# Substitutions in a minibinder against a Deinococcus ester cyclase

The target is an ester cyclase from Deinococcus.

Target sequence: MSEANRSIFQHFLDEVVERGNLSVIEDVISPQFLNHDPRLPHLPPDLEGEKRFFAELHASFESLEVQVQEFRAFQELVVCRSTWSGMHVGTFAGLPCTRRRVSLEVVDILKFRDGFLMERWGLLDHWHLLNQLKGDPT

Starting minibinder: MERKPIIRVVSGDYIAELYQYVDEDGDNVKELTIRDADDDEVVSLSRQRTDEDGESTSEFRELR

In silico complex, binder last:
């Protein structure tokens, strides 16, 4: 059960985050999903917010890679700490393309029910990402 | 000083917490802790330190 939930989220990381197969989002995330920590300030805290985030992510970055640093399951909880890296090729968070490879530290604390992701808490380090995208020339 | 988690989730027999702070060396630390909900003892601990240049090191401890 707990390992099944971890496997479901691994599938999400592989298909949605790395490969951009956005149709998989609805295979993993419940229509009743609540994101306690929306990934960007303007996103709604629900399934639509996740769809919009990953659409923007894949419109703005290419060659996305996920490196998992910590990935554990405890009953209905899954915790994952990972690094997402990608080539910045489009406008993201209002910043124009830089053609730099950047990385993003991500923490996900997830509750599953009946094989679907129901709730998320997390951290996406917006300040670190923005500093990389602005790219101080000096 | 006592640190407070920026995220605390109680679910079933477990508590998941995220801490974020700057350590003595000025490194940003993210610490992900799992506790037993019955006795509040740490089950596992994951810690990532990131310096100002974005270079990171990680550690993991399974305590129970």
């Amino acid at each position: 059960m707990s390992e099944a939930n971890r496997s479901i989220f691994q599938h999400f990381l592989d298909e949605v985050v790395e490969r951009g197969n956005l149709s998989v989002i609805e295979d993993v995330i419940s229509p009743q999903f609540l994101n306690h920590d929306p990934r960007l300030p303007h996103l709604p805290p629900d399934l639509e917010g996740e769809k919009r985030f990953f659409a923007e992510l894949h419109a703005s970055f290419e060659s996305l890679e996920v490196q998992v640093q910590e990935f554990r399951a405890f009953q209905e909880l899954v915790v994952c700490r990972s690094t997402w890296s990608g080539m910045h090729v489009g406008t993201f968070a209002g910043l124009p393309c830089t053609r730099r490879r950047v990385s993003l530290e991500v923490v996900d604390i997830l509750k599953f029910r009946d094989g679907f992701l129901m709730e998320r808490w997390g951290l996406l380090d917006h300040w670190h990402l923005l500093n990389q995208l602005k790219g101080d020339p000096t | 000083m006592e640190r407070k988690p920026i995220i605390r989730v109680v679910s079933g027999d477990y508590i998941a917490e995220l801490y974020q702070y700057v350590d003595e060396d000025g490194d940003n630390v993210k610490e992900l802790t799992i506790r037993d909900a019955d006795d509040d003892e740490v089950v596992s601990l994951s810690r990532q330190r990131t310096d100002e240049d974005g270079e990171s090191t990680s550690e993991f401890r399974e305590l129970r």

The structures and effects described here all come from computational prediction, and no binding was measured.

## Gln20Glu

Binder Gln20, on strand 2, only grazes target Leu123. Gln20Glu is predicted to be binding-neutral, so the starting design remains the parent sequence, the best so far and the basis for the next variant. Glutamate makes the same glancing contact, and its charge seems to matter little here.

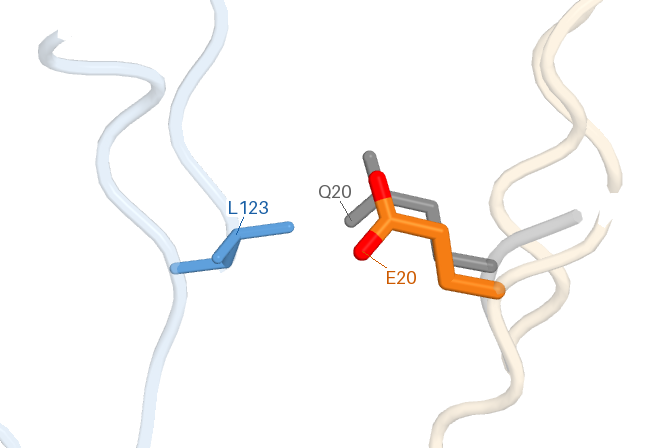
Gln20Glu beside target Leu123, with the old side chain gray, the new one orange and the target's residues blue. Dashes in these pictures mark polar contacts in a single prediction; some don't hold up in repeat predictions, and the text doesn't count them.

## Ile34Val and Ser58Arg

Binder Ile34, on strand 3, rests against target Phe74 and Val79, while Ser58, on strand 5, brushes target Gln69 and Arg81. With Ile34Val and Ser58Arg, predicted binding holds steady, and neither is kept. Valine preserves both hydrophobic contacts, and arginine hydrogen-bonds to target Gln69 and forms a salt bridge with Glu105. These exposed polar contacts may gain little over contact with water.

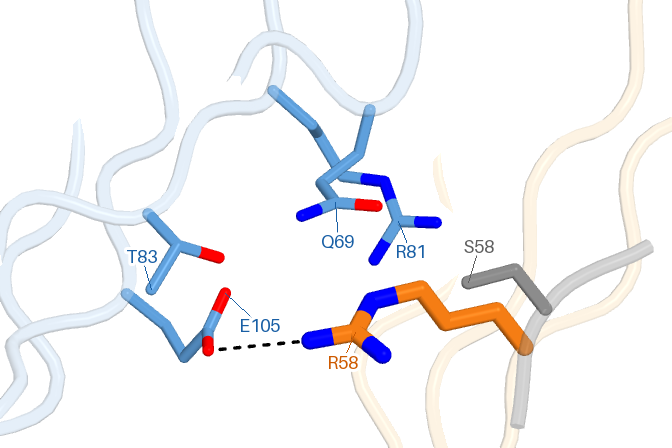
Ser58Arg with target Gln69, Arg81, Thr83 and Glu105.

## Ser11Asn, Gln20Lys and Phe60Ile

In the binder, loop residue Ser11 hydrogen-bonds to target Glu76 and touches Leu77, Gln20 grazes target Leu123, and Phe60, on strand 5, lies against target Glu70. Once all three are replaced, the binder is expected to grip about as tightly as the parent sequence, which stays.

Asn11 hydrogen-bonds to target Gln75, Glu76 and the Phe74 backbone, Lys20 pairs with target Asp125, and Ile60 keeps the Glu70 contact. However, binder Asp13 loses its backbone bond to target Gln75 and binder Ala16 leaves target Ile109, so gains and losses may cancel.

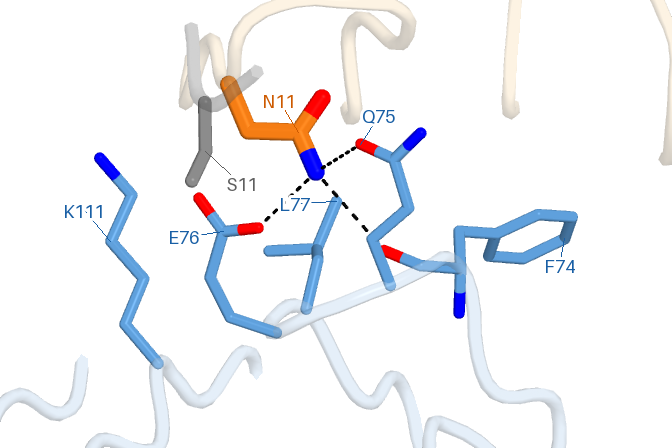
Ser11Asn with target Phe74, Gln75, Glu76, Leu77 and Lys111.

## Gln20Lys

Here Gln20Lys is made alone, at the binder position that skims target Leu123. The predicted outcome is a gain in binding, and this variant becomes the parent sequence. Lysine only lightly touches target Leu123 and Asp125, so the contacts explain little. Attraction to the aspartate is plausible, although the neutral result with glutamate argues against a simple charge rule. The other substitutions in the previous variant may have masked the benefit.

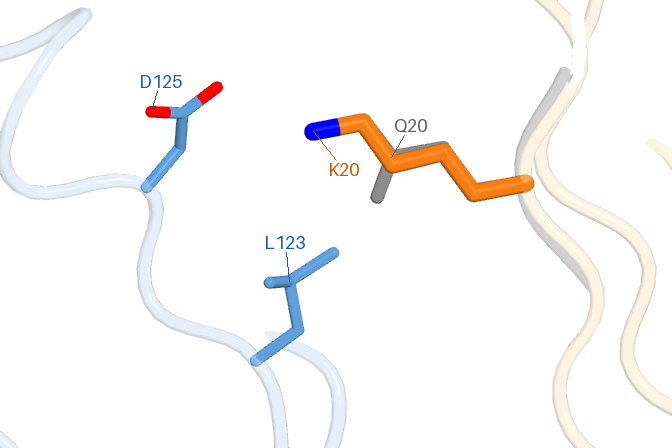
Gln20Lys near target Leu123 and Asp125.

## Leu18Val and Leu32Arg

Binder Leu18, on strand 2, covers target Val107 and Leu123, and Leu32, on strand 3, covers target Val79 and Ile109. Together, Leu18Val and Leu32Arg are a large predicted loss for binding and are discarded. The complex cannot be modelled reliably. Arginine would put a charge against a hydrophobic patch, and valine would shorten the reach of position 18, so either could be responsible.

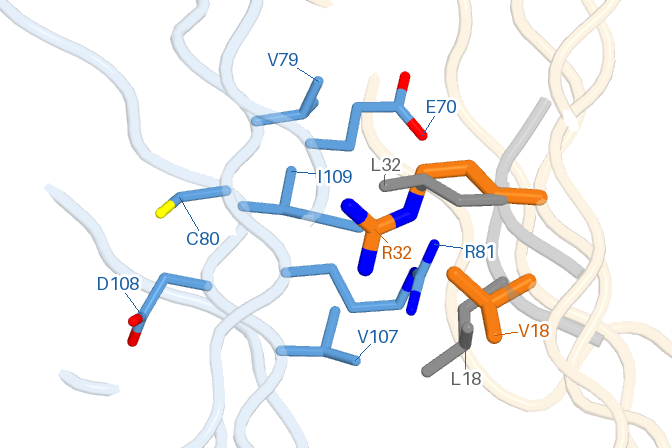
Leu32Arg and Leu18Val laid onto the earlier design's pose, with target residues including Val79, Val107 and Ile109.

## Arg47Leu

Binder Arg47, on strand 4, has only a marginal contact with target Arg81. With Arg47Leu, predicted binding worsens sharply, and arginine is retained. Leucine finds no stable partner, the binder shifts on the target, and its Ser11 no longer leans on target Glu76. The original contact does not explain so large an effect; perhaps the arginine supports the binder's own structure.

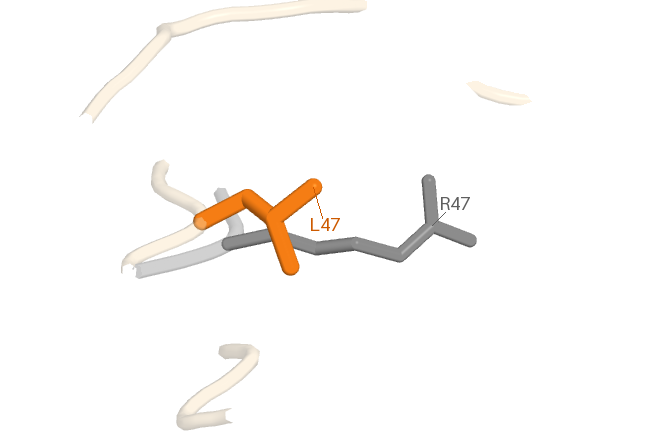
Arg47Leu, with the old binder laid onto the new pose and no target residue close enough to draw.

## Ser11Tyr, Lys20His, Ile34Phe and Phe60Tyr

In the parent sequence, Ser11 contacts target Glu76 and Leu77, and Lys20 brushes target Leu123 and Asp125. Binder Ile34 sits on target Phe74 and Val79, and Phe60 on target Glu70 and Arg72. After these four substitutions, the binder is expected to grip far more loosely, and none is kept. No dependable binding arrangement emerges. Aromatic rings at 11 and 34 could crowd the interface, and the helpful lysine is gone, but the effects cannot be separated.

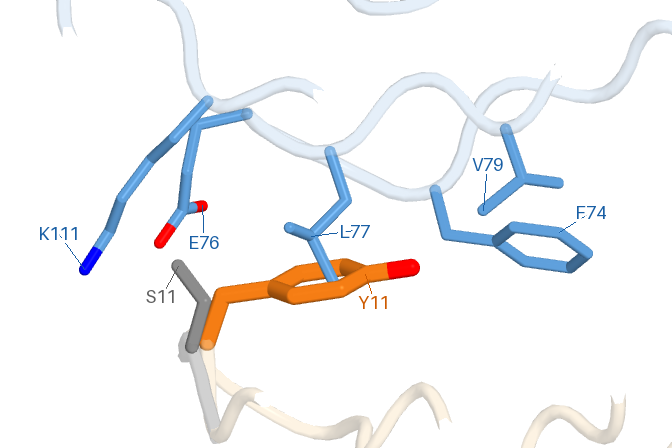
Ser11Tyr laid onto the earlier design's pose, with target Phe74, Glu76, Leu77, Val79 and Lys111.

## Asp13Ser, Lys20Met and Glu62Lys

Binder Asp13, in the loop, hydrogen-bonds to target Gln75, Lys20 lies near target Leu123 and Asp125, and Glu62, on strand 5, forms a salt bridge with target Arg72. The computed outcome is a loss of binding, so the parent sequence stands.

Ser13 keeps the hydrogen bonds and Met20 settles against target Leu123, but Lys62 brings a positive charge up to target Arg72. That reversal and the removal of Lys20 are the likely costs. Binder Ala16 and Leu18 also lose contact with target Ile109 and Val107, respectively.

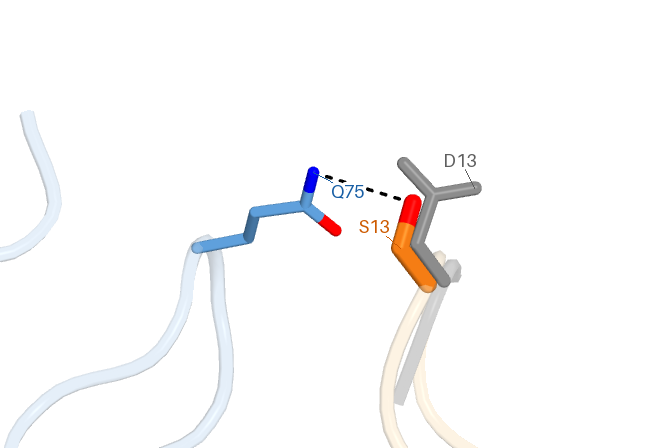
Asp13Ser beside target Gln75.

## Ala16Asp and Phe60His

Binder Ala16, on strand 2, sits against target Ile109, and Phe60 lies along target Glu70 and Arg72. Ala16Asp with Phe60His is predicted to be a severe loss for binding, and the pair is dropped. The binder has no trustworthy placement. I suspect the aspartate, since burying a carboxylate against isoleucine strips away water without supplying a partner, but histidine may contribute.

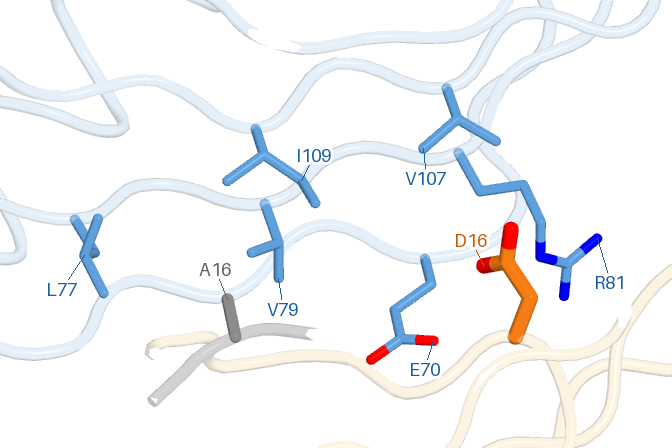
Ala16Asp laid onto the earlier design's pose, with target residues including Leu77, Val79 and Ile109.

## Tyr14Phe, Leu32Phe and Gln48Leu

Binder Tyr14, on strand 2, contacts target Phe74 and Gln75, Leu32 covers target Val79 and Ile109, and Gln48, on strand 4, hydrogen-bonds to target Glu105. Predicted binding is much worse with these three substitutions, which are not carried forward.

Phe14 retains only target Phe74, and Leu48 gives up the hydrogen bond for glancing contacts with target Leu123 and Leu124. Phe32 keeps its partners, but its bulk may disturb the fit, since binder Leu18 loses target Val107 and binder Phe60 loses target Arg72.

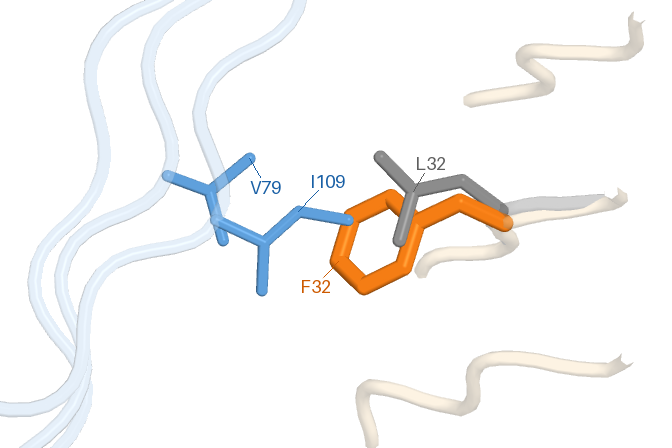
Leu32Phe with target Val79 and Ile109, the old binder laid onto the new pose.

## Ile6Leu and Gly12Thr

Binder Ile6, on strand 1, has no consistent target contact, and Gly12, in the loop, makes a backbone hydrogen bond to target Glu76. Once Ile6Leu and Gly12Thr are made, the binder is predicted to grip more tightly, and both enter the parent sequence.

Leu6 reaches target Leu123, Thr12 adds a side-chain hydrogen bond to Glu76, and the binder's Val10 backbone bonds to target Lys111. These additions apparently outweigh the hydrogen bonds lost from binder Ser11 and the Asp13 backbone, though neither substitution can claim the gain alone.

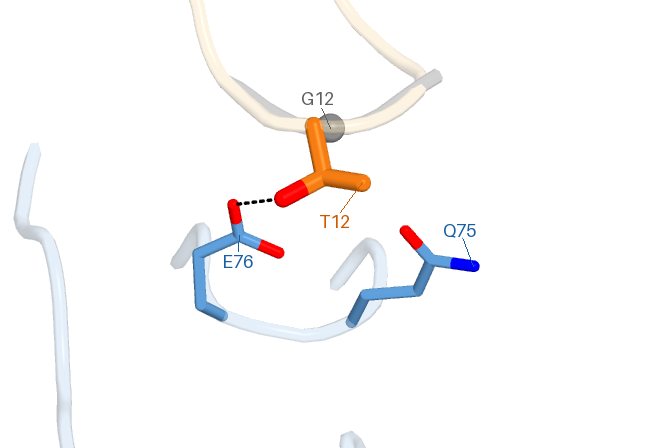
Gly12Thr beside target Gln75 and Glu76.

## Ile7Val, Ile34Thr, Leu45Phe and Ser58Thr

Binder Ile7, on strand 1, nestles against target Ile109, Trp121 and Gly122, and Ile34 against target Phe74 and Val79. Binder Leu45, on strand 4, has no steady partner, and Ser58 grazes target Arg81. The modelled outcome is a loss of binding, and all four substitutions are set aside.

Val7 no longer reaches target Gly122, Thr34 loses target Val79, and Phe45 finds no partner, while Thr58 hydrogen-bonds to target Arg81. Because valine was tolerated at 34, threonine's hydroxyl on this hydrophobic surface is a reasonable suspect.

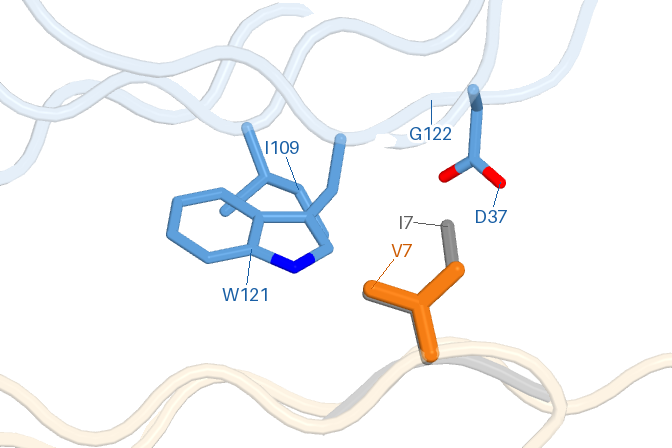
Ile7Val with target Asp37, Ile109, Trp121 and Gly122.

## Ala16Ser, Leu32Glu and Val43Phe

Binder Ala16 and Leu32 both contact target Ile109, while Val43, on strand 4, skims target Phe74. This set of substitutions is a large predicted loss for binding and is abandoned. The prediction gives no reliable complex. As with arginine, a charge at 32 probably suits the hydrophobic patch poorly, although the hydroxyl at 16 and the ring at 43 could also hurt.

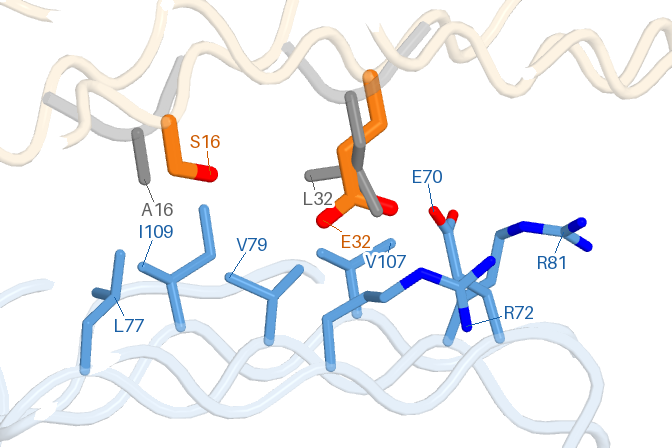
Leu32Glu and Ala16Ser with target residues including Val79, Val107 and Ile109.

## Ser11Gly, Leu45Val and Gln48Lys

Binder Ser11 rests on target Glu76 and Leu77, Leu45 has no stable contact, and Gln48 now hydrogen-bonds to target Arg81. Predicted binding improves with these three substitutions, giving a new parent sequence.

Lys48 lies along target Arg81 and forms a salt bridge with Glu105, an attraction that may outweigh the nearby like charge. Gly11 makes only light contact and might relax the loop, while Val45 still has no partner. Their individual shares are unknown.

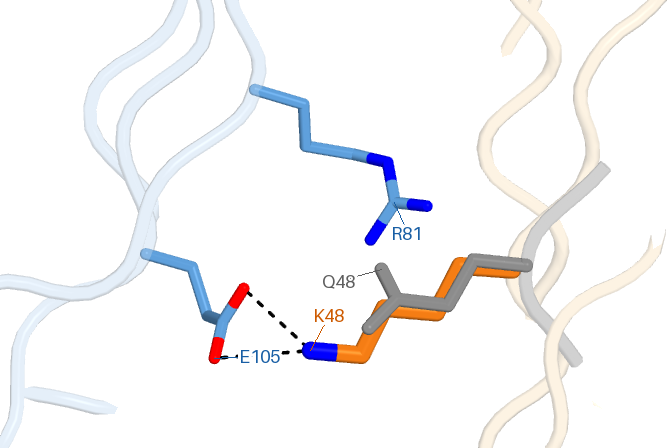
Gln48Lys with target Arg81 and Glu105.

## Ile7Val and Phe60Leu

Binder Ile7 contacts target Ile109, Trp121 and Gly122, and Phe60 lies on target Arg72. With Ile7Val and Phe60Leu, the binder is expected to hold on about as tightly as the parent sequence, which is retained.

Val7 again loses only Gly122, Leu60 merely brushes Arg72, and binder Ile34 slips off target Val79. These contacts seem individually modest, and Ile7Val is unlikely to explain the earlier loss by itself.

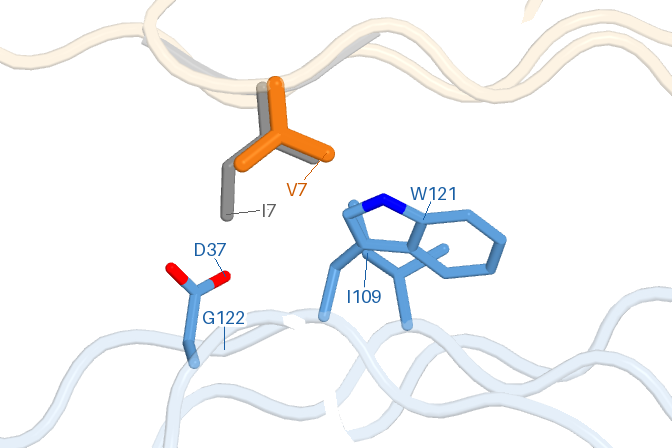
Ile7Val among target Asp37, Ile109, Trp121 and Gly122.

## Leu6Ala, Asp13Ser, Ser46Gly and Ser58Ala

Binder Leu6 now only grazes target Leu123, and Asp13 hydrogen-bonds to target Gln75. Binder Ser46, on strand 4, hydrogen-bonds to target Glu70, and Ser58 brushes target Arg81. The predicted outcome is a gain in binding, and all four pass into the parent sequence.

Ala6 has no steady contact, Ser13 still bonds to Gln75, and Gly46 and Ala58 touch the target only lightly. The gains lie elsewhere: the binder's Leu32 backbone bonds to target Arg72, its Val43 meets target Phe74, and its Lys20 settles on target Leu123. Smaller side chains may let the two sheets sit closer.

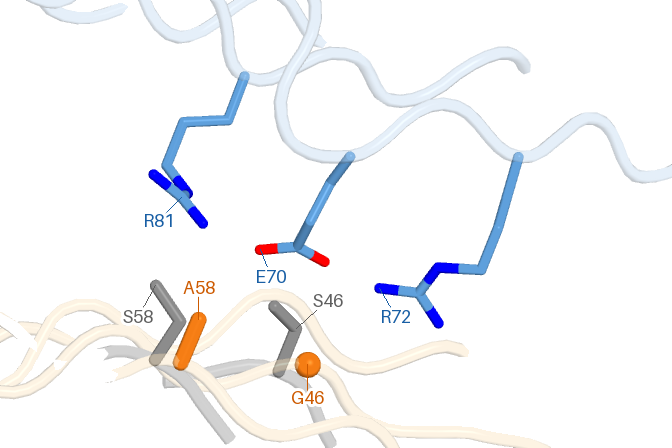
Ser46Gly and Ser58Ala with target Glu70, Arg72 and Arg81.

## Gly46Leu

Binder Gly46 makes light contact with target Glu70 and Arg72. Gly46Leu is a large loss for predicted binding, so glycine stays. Leucine presses against target Glu70, and although new contacts appear elsewhere, binder Leu32 loses target Val107 and its backbone bond to Arg72, and binder Ile34 loses target Val79. A bulky side chain probably wedges the surfaces apart where glycine or serine fits.

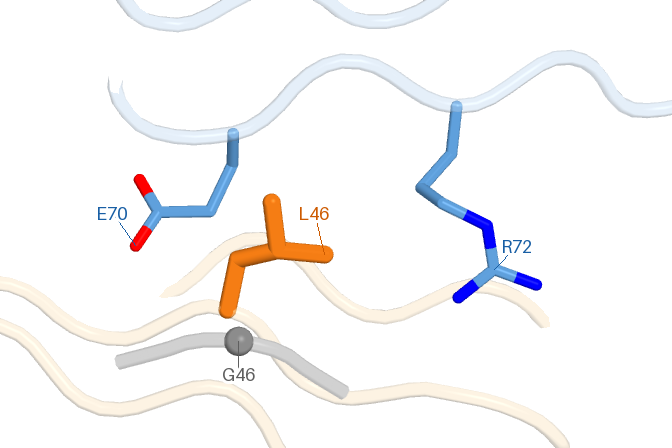
Gly46Leu beside target Glu70 and Arg72.

## The best design

The variant that introduced Leu6Ala, Asp13Ser, Ser46Gly and Ser58Ala is the best overall, with a confidently modelled interface and far better predicted binding than the start. It also carries Ser11Gly, Gly12Thr, Gln20Lys, Leu45Val and Gln48Lys.

Final sequence: MERKPAIRVVGTSYIAELYKYVDEDGDNVKELTIRDADDDEVVSVGRKRTDEDGESTAEFRELR

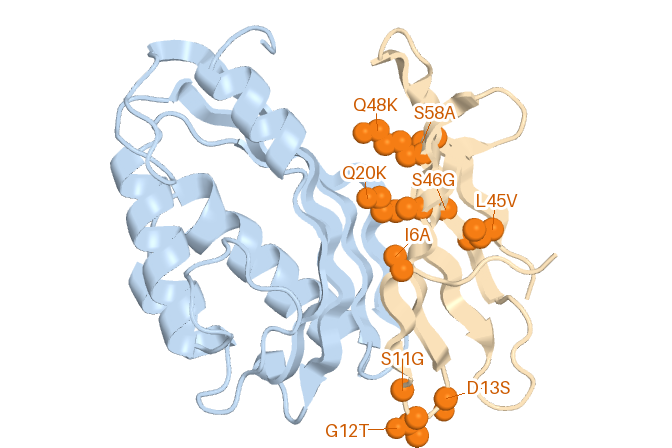
The final complex, with the target pale blue, the binder pale orange and the side chains that differ from the start as orange spheres.

## What this target wants from a binder

The predictions favor medium-sized hydrophobic side chains across the target's exposed sheet. Binder Ile7 and Val9 cover target Ile109 and Trp121, binder Leu32 covers target Val79, Val107 and Ile109, and binder Leu18 meets target Leu123. Binder Tyr14, Ile34 and Val43 surround target Phe74. Valine appears tolerable at 7 and 34.

Around this patch, they favor hydroxyl side chains at binder positions 12 and 13 for target Glu76 and Gln75, and lysines at 20, near target Leu123 and Asp125, and at 48, facing target Glu105. Position 46 does best with a very small residue, and Arg47 is worth keeping despite its minimal contact.

They disfavor leucine at 46 or 47, each tested alone. With less certainty, because these came in combinations, they also disfavor charge or an aromatic ring at binder position 32, polar residues at 16 and 34, and a positive charge at 62 opposite target Arg72.